The target is adenylate kinase from Methanothrix thermoacetophila.

Target sequence: MNIVLLGPPGSGKGTQAKMIAEKFNVKHISTGDILREHVRNGTELGKEAKKYMDAGQLVPDSILIGIIKDRLSKPDVAGGYMLDGYPRTIPQAEALDKILPELKQKIDVVLNIDVPDEELVRRLSGRRMCKCGRSYHIIFNPPKVPGKCDECGGELYHRDDDKEEAILNRLKVYKQQTQPLIDYYTKAGLIANINGAGEINQIFDEISKVLSKFQ

Starting binder: DEENEEILRILFYQKSQAALSGDTEKLFEILEQIRSMGLSNEQYDSYILQVDDYIDEDSGAYTQYLIMFLLKLEEFKNQ

Predicted structure:
Amino acid sequence: MNIVLLGPPGSGKGTQAKMIAEKFNVKHISTGDILREHVRNGTELGKEAKKYMDAGQLVPDSILIGIIKDRLSKPDVAGGYMLDGYPRTIPQAEALDKILPELKQKIDVVLNIDVPDEELVRRLSGRRMCKCGRSYHIIFNPPKVPGKCDECGGELYHRDDDKEEAILNRLKVYKQQTQPLIDYYTKAGLIANINGAGEINQIFDEISKVLSKFQ
Amino acid sequence: DEENEEILRILFYQKSQAALSGDTEKLFEILEQIRSMGLSNEQYDSYILQVDDYIDEDSGAYTQYLIMFLLKLEEFKNQ
């Protein structure tokens, strides 16, 4: 089964993606990860992307679709996959629709994790990070000792882009780009709207009910 | 070394502001300041992990600028 995963910053999309990949044995394909891999490995597409990055420019859609097509051509996606971070615009969705028949693939469902903005602000503004990679929330998942990591004892920090002004800007950009995309996939009959408010396991149970239709 | 940690904290704040505003000239200035600090491989690994934590699951402009920043830190580590 082939999935597109949509969700705003703070929706818990990354946590759900890990749980989906484990339970349904699908490959989690992050656009950011495969872009970085191409650049690190110096592939032809990676070299092209690096030219734009080094010039302080965004990587063009023509390079992004090429990187996606290369990743979807690998044998390890034969058991199914989940696209994360692509598509994000109508032109990108149209580009994806053009390459999938060439690969003898199709998208089975688009999961849209829907969370009210005020809840997203609460989730992100309360998030605290440790240099060791652990994350916490001052209310929803607090450390045992305030300000300290349970694993390494290091001091927790508050990301500068998790402050309210930055959060609102990230959400505004996300909404402007994603609402037309949600409409696109709704018209295609592929959308499954998930209530992203609530507990992690409750959200996953709803996702699991939807995805069980495609096993 | 506490002085270097405070300088890096300030630079990371500035990195976030520059990436959010699309100020790539400022991002390159910040990268050159970090490069000049002569960080150890362990320090680079720690800060690469921190930038990776900032990278969201979308492919928007903010995320692409953070990916560029992360990849530059990786280049500096390997020099």

Every structure and every change in binding you will see is a computer prediction, with nothing measured at the bench.

## Trial 1

We begin with Asp56Lys and Leu70Phe. In the binder, Asp56 has no steady partner, while Leu70 rests against target Arg36. Predicted binding is about the same, so we keep the starting design. Phe70 reaches target Arg40 as well, but Lys56 only grazes the surface, apparently adding little.

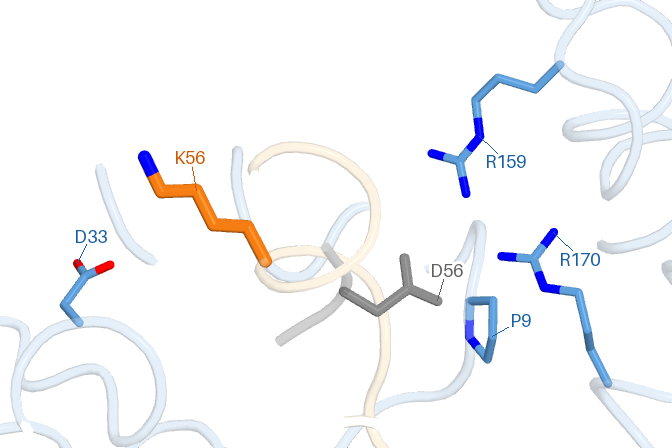
Asp56Lys near target Asp33 and Arg159, with the old side chain gray, the new one orange and target residues blue. Only one of the repeated predictions is pictured each time, with dashes for its possible hydrogen bonds; some don't hold up in repeat predictions, and the text doesn't count them.

## Trial 2

Next come Glu5Tyr, Tyr13Asn and Leu20Met. Glu5 is unengaged, Tyr13 touches target Asp160, and Leu20 touches target Ala166 and Arg170. The set is predicted to be neutral and is dropped. The pose shifts and Tyr5 finds target Lys131, while the other two positions lose contact, perhaps an even trade.

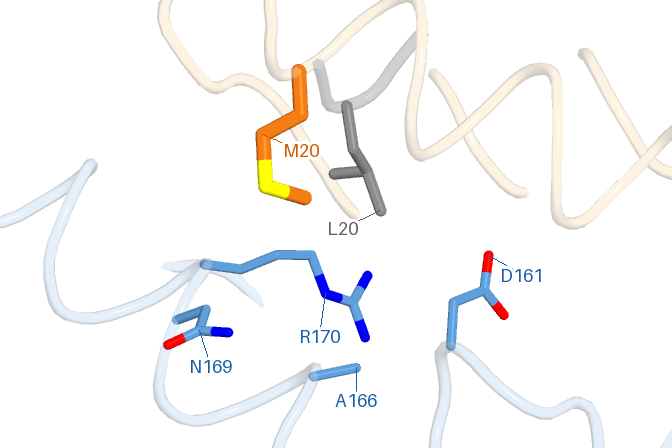
Leu20Met beside target Ala166 and Arg170.

## Trial 3

Now Asp56Lys and Leu70Phe return with Leu49Lys, at a residue that brushes target Lys131. The ranking hardly moves, and the starting design stays. Lys56 forms a salt bridge with target Asp33 but sits near positive Arg36, so attraction and repulsion may cancel.

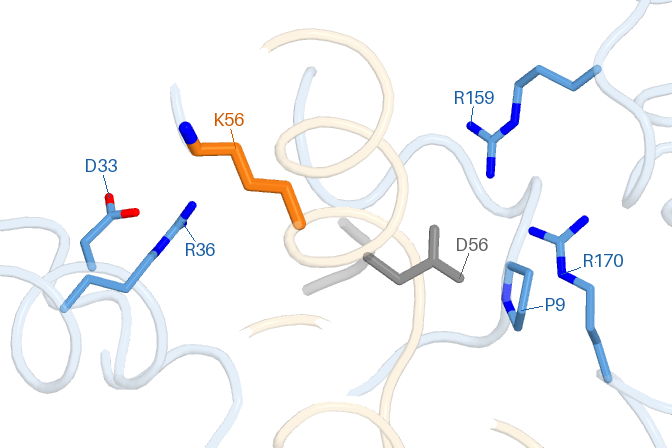
Asp56Lys with target Asp33 and Arg36.

## Trial 4

Ala61Glu, Tyr62Glu and Ile67Glu all fall in the binder's fourth helix. On the target, Ala61 touches Leu58, Tyr62 engages Asp161 and Arg170, and Ile67 lies against Gly32, Leu35 and Arg36. The result ranks slightly better and becomes the best design so far.

In a shifted pose, Glu61 meets target Thr89 and makes a backbone hydrogen bond with Gln177. Glu62 makes little contact, and Glu67 pairs with target Arg36. Binder Phe12 also settles against target Arg159. Acids plausibly suit this arginine-rich site, but we cannot credit any one mutation.

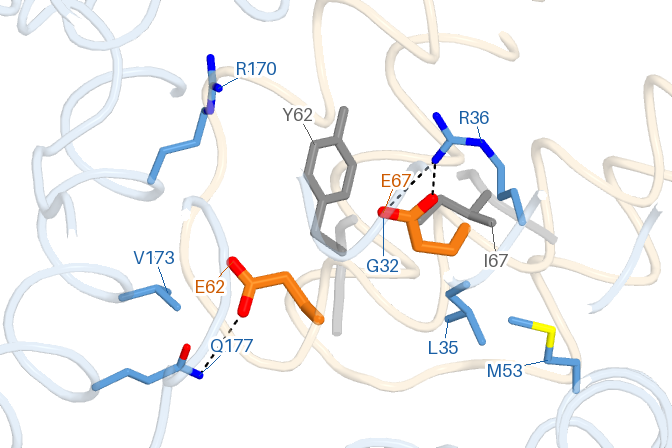
Ile67Glu and Tyr62Glu among target Arg36, Arg170 and Gln177.

## Trial 5

Consider Arg9Trp, Gly60Asp and Glu75Tyr. Arg9 leans on target Tyr157, the loop residue Gly60 has a backbone hydrogen bond with target Arg88, and Glu75 pairs with target Lys50. Predicted binding is far weaker, and we discard the set. The pose is too uncertain to read contacts from. Added bulk, a stiffer loop or the missing salt bridge could each be responsible.

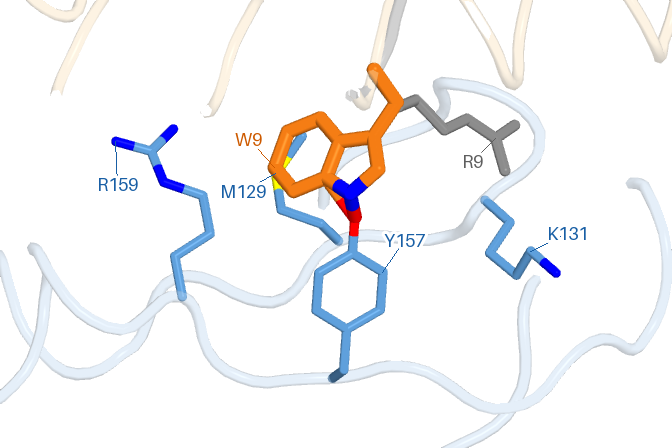
Arg9Trp near target Tyr157 and Arg159, with the old binder laid onto the new pose.

## Trial 6

Here we have Glu3Phe, Thr24Ser and Gln50Glu. Glu3 has no lasting contact, Thr24 hydrogen-bonds to the backbone of target Gly56, and Gln50 touches target Gly133 and bonds to Tyr157. This design ranks worse and is set aside. Both hydrogen bonds survive, but Glu50 lies near the target's acidic Asp160 and Asp161, and binder Phe12 leaves target Arg159. The new charge may unsettle this patch.

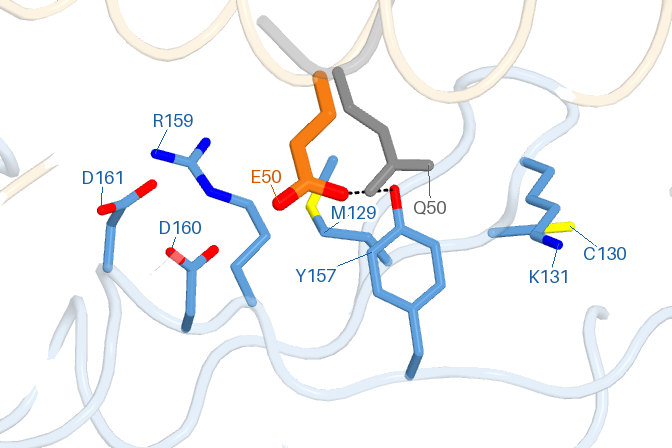
Gln50Glu near target Tyr157, Asp160 and Asp161.

## Trial 7

Glu5Gln and Glu74Trp replace two acids, one lying against target Lys131, the other paired with target Arg40. The mutations are predicted to be harmless, though we do not keep them. Both positions retain their partners, so tryptophan lying against arginine may compensate for the salt bridge.

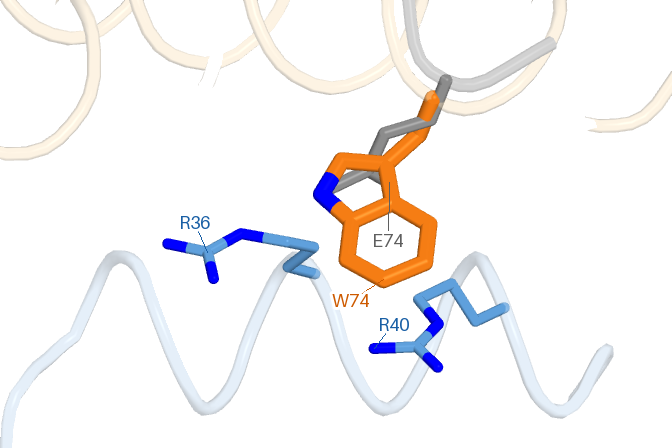
Glu74Trp beside target Arg36 and Arg40.

## Trial 8

Take Tyr13His, Thr24Gln and Leu49Thr. Tyr13 contacts target Asp160 and Asp161, Thr24 holds target Gly56, and Leu49 touches target Gly133. The modelled interaction holds steady, and nothing carries forward. His13 hydrogen-bonds to target Asp161, possibly offsetting the contacts that fade at the other two positions.

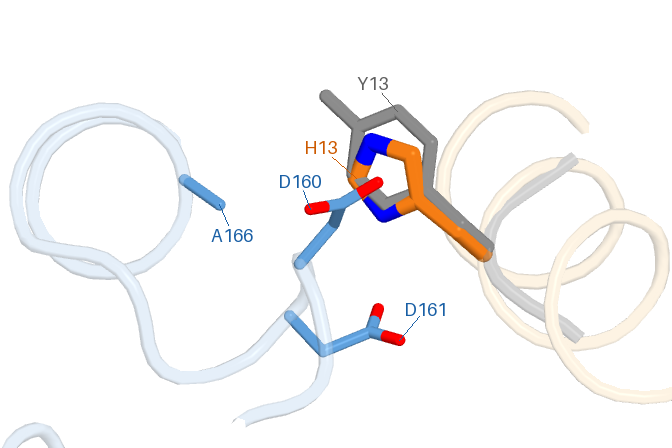
Tyr13His with target Asp160 and Asp161.

## Trial 9

We turn to Asp56Lys, Asp58Ser and Lys72His. Both aspartates only skim the target, while Lys72 pairs with target Asp54 but sits close to Lys50. Predicted binding is slightly stronger, making this the best design so far.

His72 hydrogen-bonds to target Asp54, and binder Tyr54 gains a hydrogen bond to target Asp161. Lys56 and Ser58 remain marginal. A mostly uncharged histidine may ease repulsion from target Lys50, although its effect is not isolated.

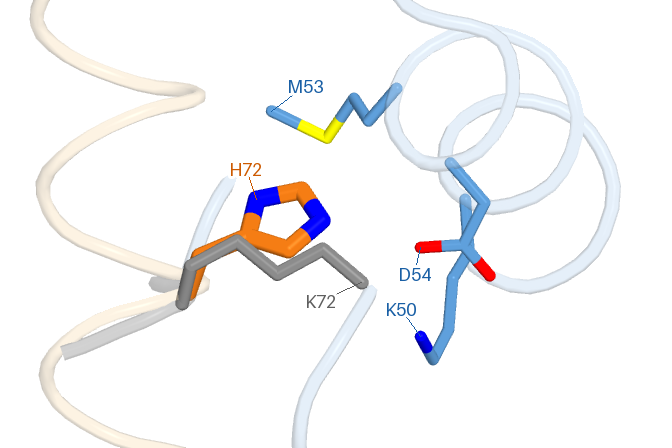
Lys72His beside target Lys50, Met53 and Asp54.

## Trial 10

Now try Thr24Tyr, Gln50His and Glu57Trp. Thr24 and Gln50 bond to target Gly56 and Tyr157 respectively, and Glu57, in the third helix, forms salt bridges with target Arg127 and Arg170. The combination is predicted to be strongly deleterious and is dropped. No reliable pose emerges. Putting a bulky ring where an acid joins two arginines is a plausible cause, but the other mutations may contribute.

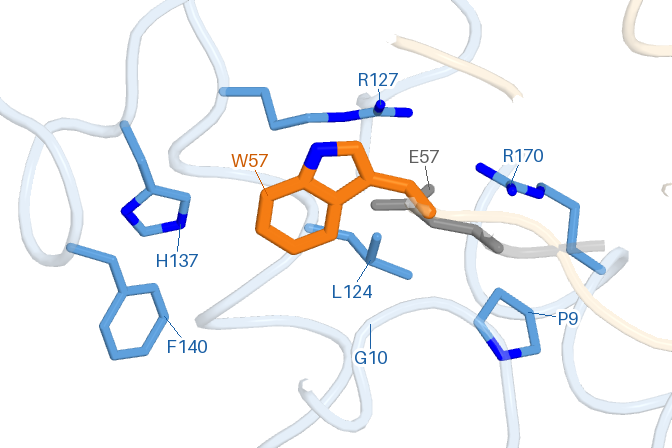
Glu57Trp near target Arg127 and Arg170.

## Trial 11

Glu62Gln and Leu71Tyr both alter the fourth helix. Glu62 by now pairs with target Arg170, and Leu71 nestles against target Arg36 and Met53. The modelled interaction gets much weaker, so neither stays. Gln62 loses steady contact, Tyr71 reaches across to bond with target Lys50 and Asp54, and binder Asp52 loses its salt bridge to target Arg36. The lost charge pairs probably outweigh the new hydrogen bonds.

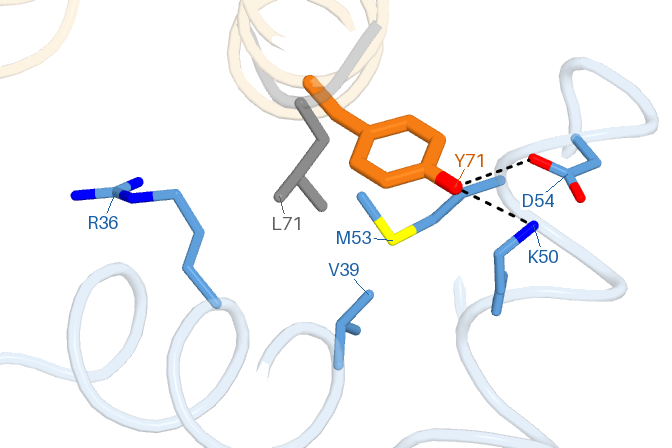
Leu71Tyr among target Arg36, Lys50, Met53 and Asp54.

## Trial 12

Gln50Glu comes back, this time with Met68Ile. Gln50 contacts target Gly133 and Tyr157, and Met68 rests on target Met53. Predicted binding is weaker, and we leave both behind. Ile68 adds target Gly56, and Glu50 even forms a salt bridge with target Arg159. Yet binder Phe12 again loses that arginine, suggesting that an acid here disturbs neighboring packing.

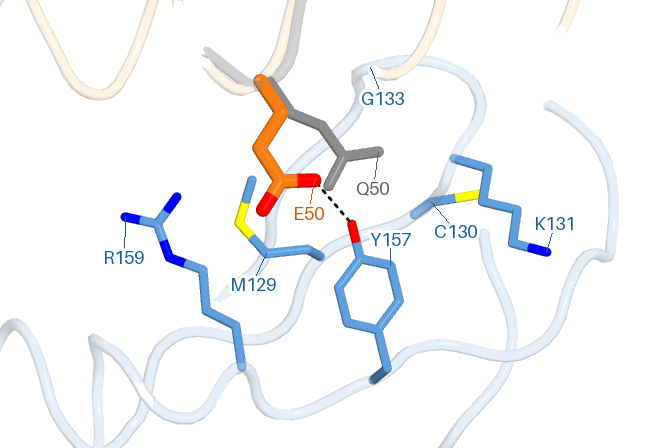
Gln50Glu with target Tyr157 and Arg159.

## Trial 13

We revisit Leu49Lys and Leu70Phe, where the leucines touch target Gly133 and Arg36 respectively. The pair is predicted to be beneficial and gives us a new best design so far.

Phe70 stays on target Arg36, Lys49 makes only glancing contact, and binder Lys56 gains a salt bridge to target Asp33. Similar contacts bring no gain in trial 3, so they do not explain this result. The mutations accepted in between may matter.

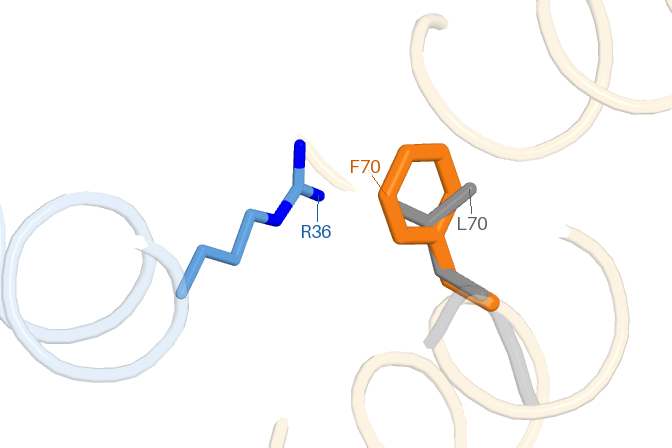
Leu70Phe against target Arg36.

## Trial 14

Next are Phe28Leu, Tyr54Trp and Glu75Lys. Phe28 touches target Gly56, Tyr54 hydrogen-bonds to target Asp161 and Arg170, and Glu75 pairs with target Lys50. The design ranks far worse and is discarded. Leu28 keeps its contact and Lys75 switches to target Asp54. Trp54 makes neither hydrogen bond, and binder Phe12 loses target Arg159 and Asp161, perhaps crowded out by the larger ring.

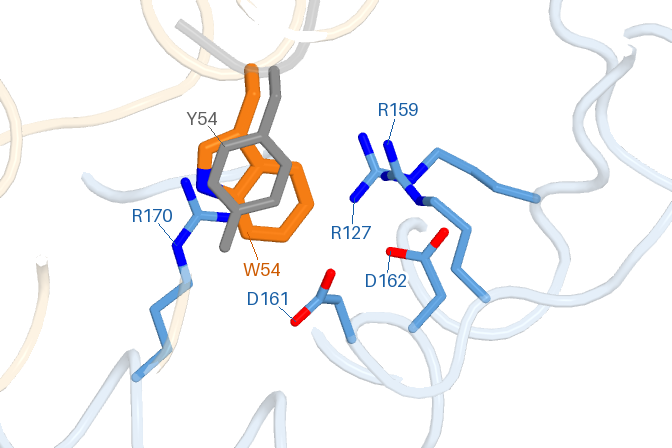
Tyr54Trp among target Arg159, Asp161 and Arg170.

## Trial 15

What about Leu20Gln and Gly60Tyr? Leu20 lies along target Asn169, Arg170 and Val173, while Gly60 now only brushes the target. Predicted binding is essentially unchanged, and neither is kept. Tyr60 contacts target Arg88 and Val173, possibly making up for a looser Gln20. Binder Tyr54 loses its hydrogen bonds here too, so they seem dispensable.

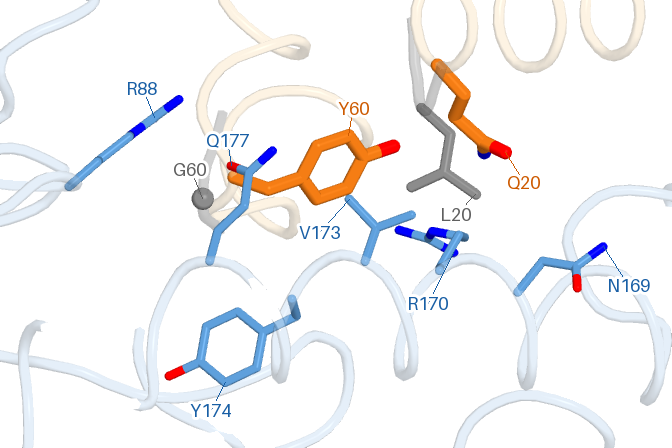
Gly60Tyr and Leu20Gln near target Arg88, Arg170 and Val173.

## Trial 16

Now we make Glu67Ile, Leu71Ile and His72Lys. Glu67 pairs with target Arg36, Leu71 touches target Arg36 and Met53, and His72 also touches that methionine. The variant ranks about the same and is not adopted. Ile67 meets target Gly32 and Leu35, Ile71 adds target Val39, and Lys72 regains target Asp54. Nonpolar packing may substitute for the salt bridge at binder position 67.

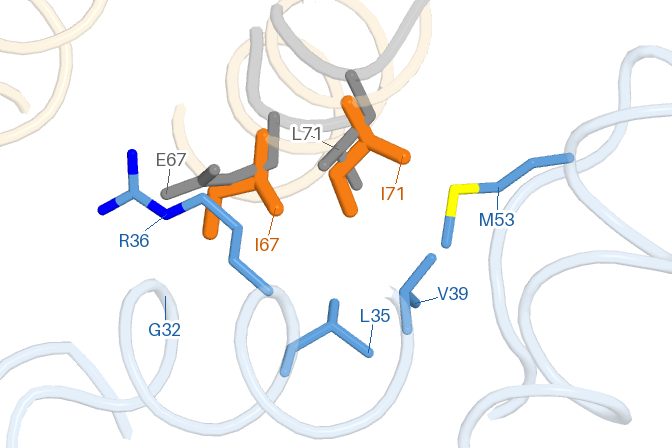
Leu71Ile and Glu67Ile beside target Leu35, Arg36, Val39 and Met53.

## Trial 17

Here the mutations are Ser58Asn, Glu67Ile and Phe70Leu. Ser58 grazes target Lys13 and Arg170, and the other two engage target Arg36. The set is predicted to be neutral, so the best design so far stands. Asn58 hydrogen-bonds to target Arg170 as binder Leu20 loses it, while Ile67 and Leu70 still cover target Arg36. Gains and losses appear to balance.

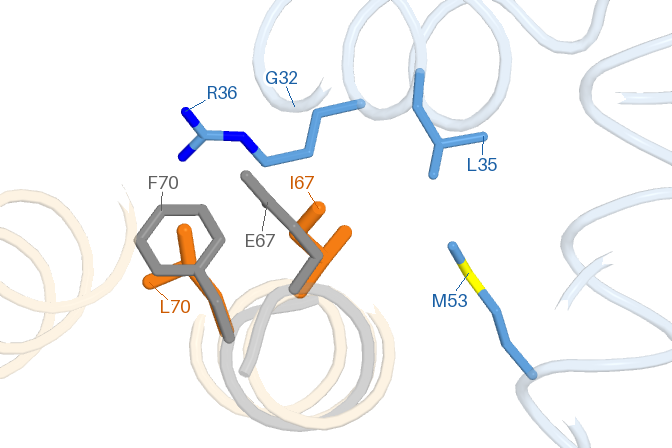
Glu67Ile and Phe70Leu with target Gly32, Leu35 and Arg36.

## What the target wants

The best design overall comes from trial 13 and ranks far better than the start, with a confidently predicted interface. It carries Leu49Lys, Asp56Lys, Asp58Ser, Ala61Glu, Tyr62Glu, Ile67Glu, Leu70Phe and Lys72His.

Final binder: DEENEEILRILFYQKSQAALSGDTEKLFEILEQIRSMGLSNEQYDSYIKQVDDYIKESSGEETQYLEMFFLHLEEFKNQ

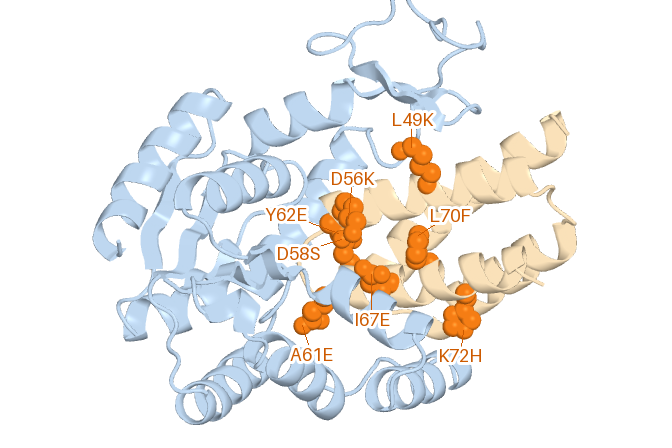
The final complex, with the target pale blue, the binder pale orange and the mutated side chains as orange spheres.

The predictions favor a binder that offers acids to the target's positive side chains: Glu57 to Arg127 and Arg170, Glu62 to Arg170, Asp52 to Arg36, and Glu75 to Lys50. They also favor nonpolar packing from binder positions 68, 70 and 71 over target Met53 and Arg36. Position 71 accepts leucine or isoleucine, and position 67 glutamate or isoleucine. Along the target loop from Tyr157 to Asp161, the favored binder has a neutral Gln50 and aromatic Phe12 and Tyr54.

The predictions disfavor an acid at binder position 50, and sets of mutations that remove the acid at 57, 62 or 75, or put larger rings at 9, 24, 54 or 71. Because every mutation comes with others, those individual assignments remain inferences. Across the trials, predicted binding tends to suffer when a new contact comes at the cost of the charge pairs at target Arg170 or the packing of binder Phe12.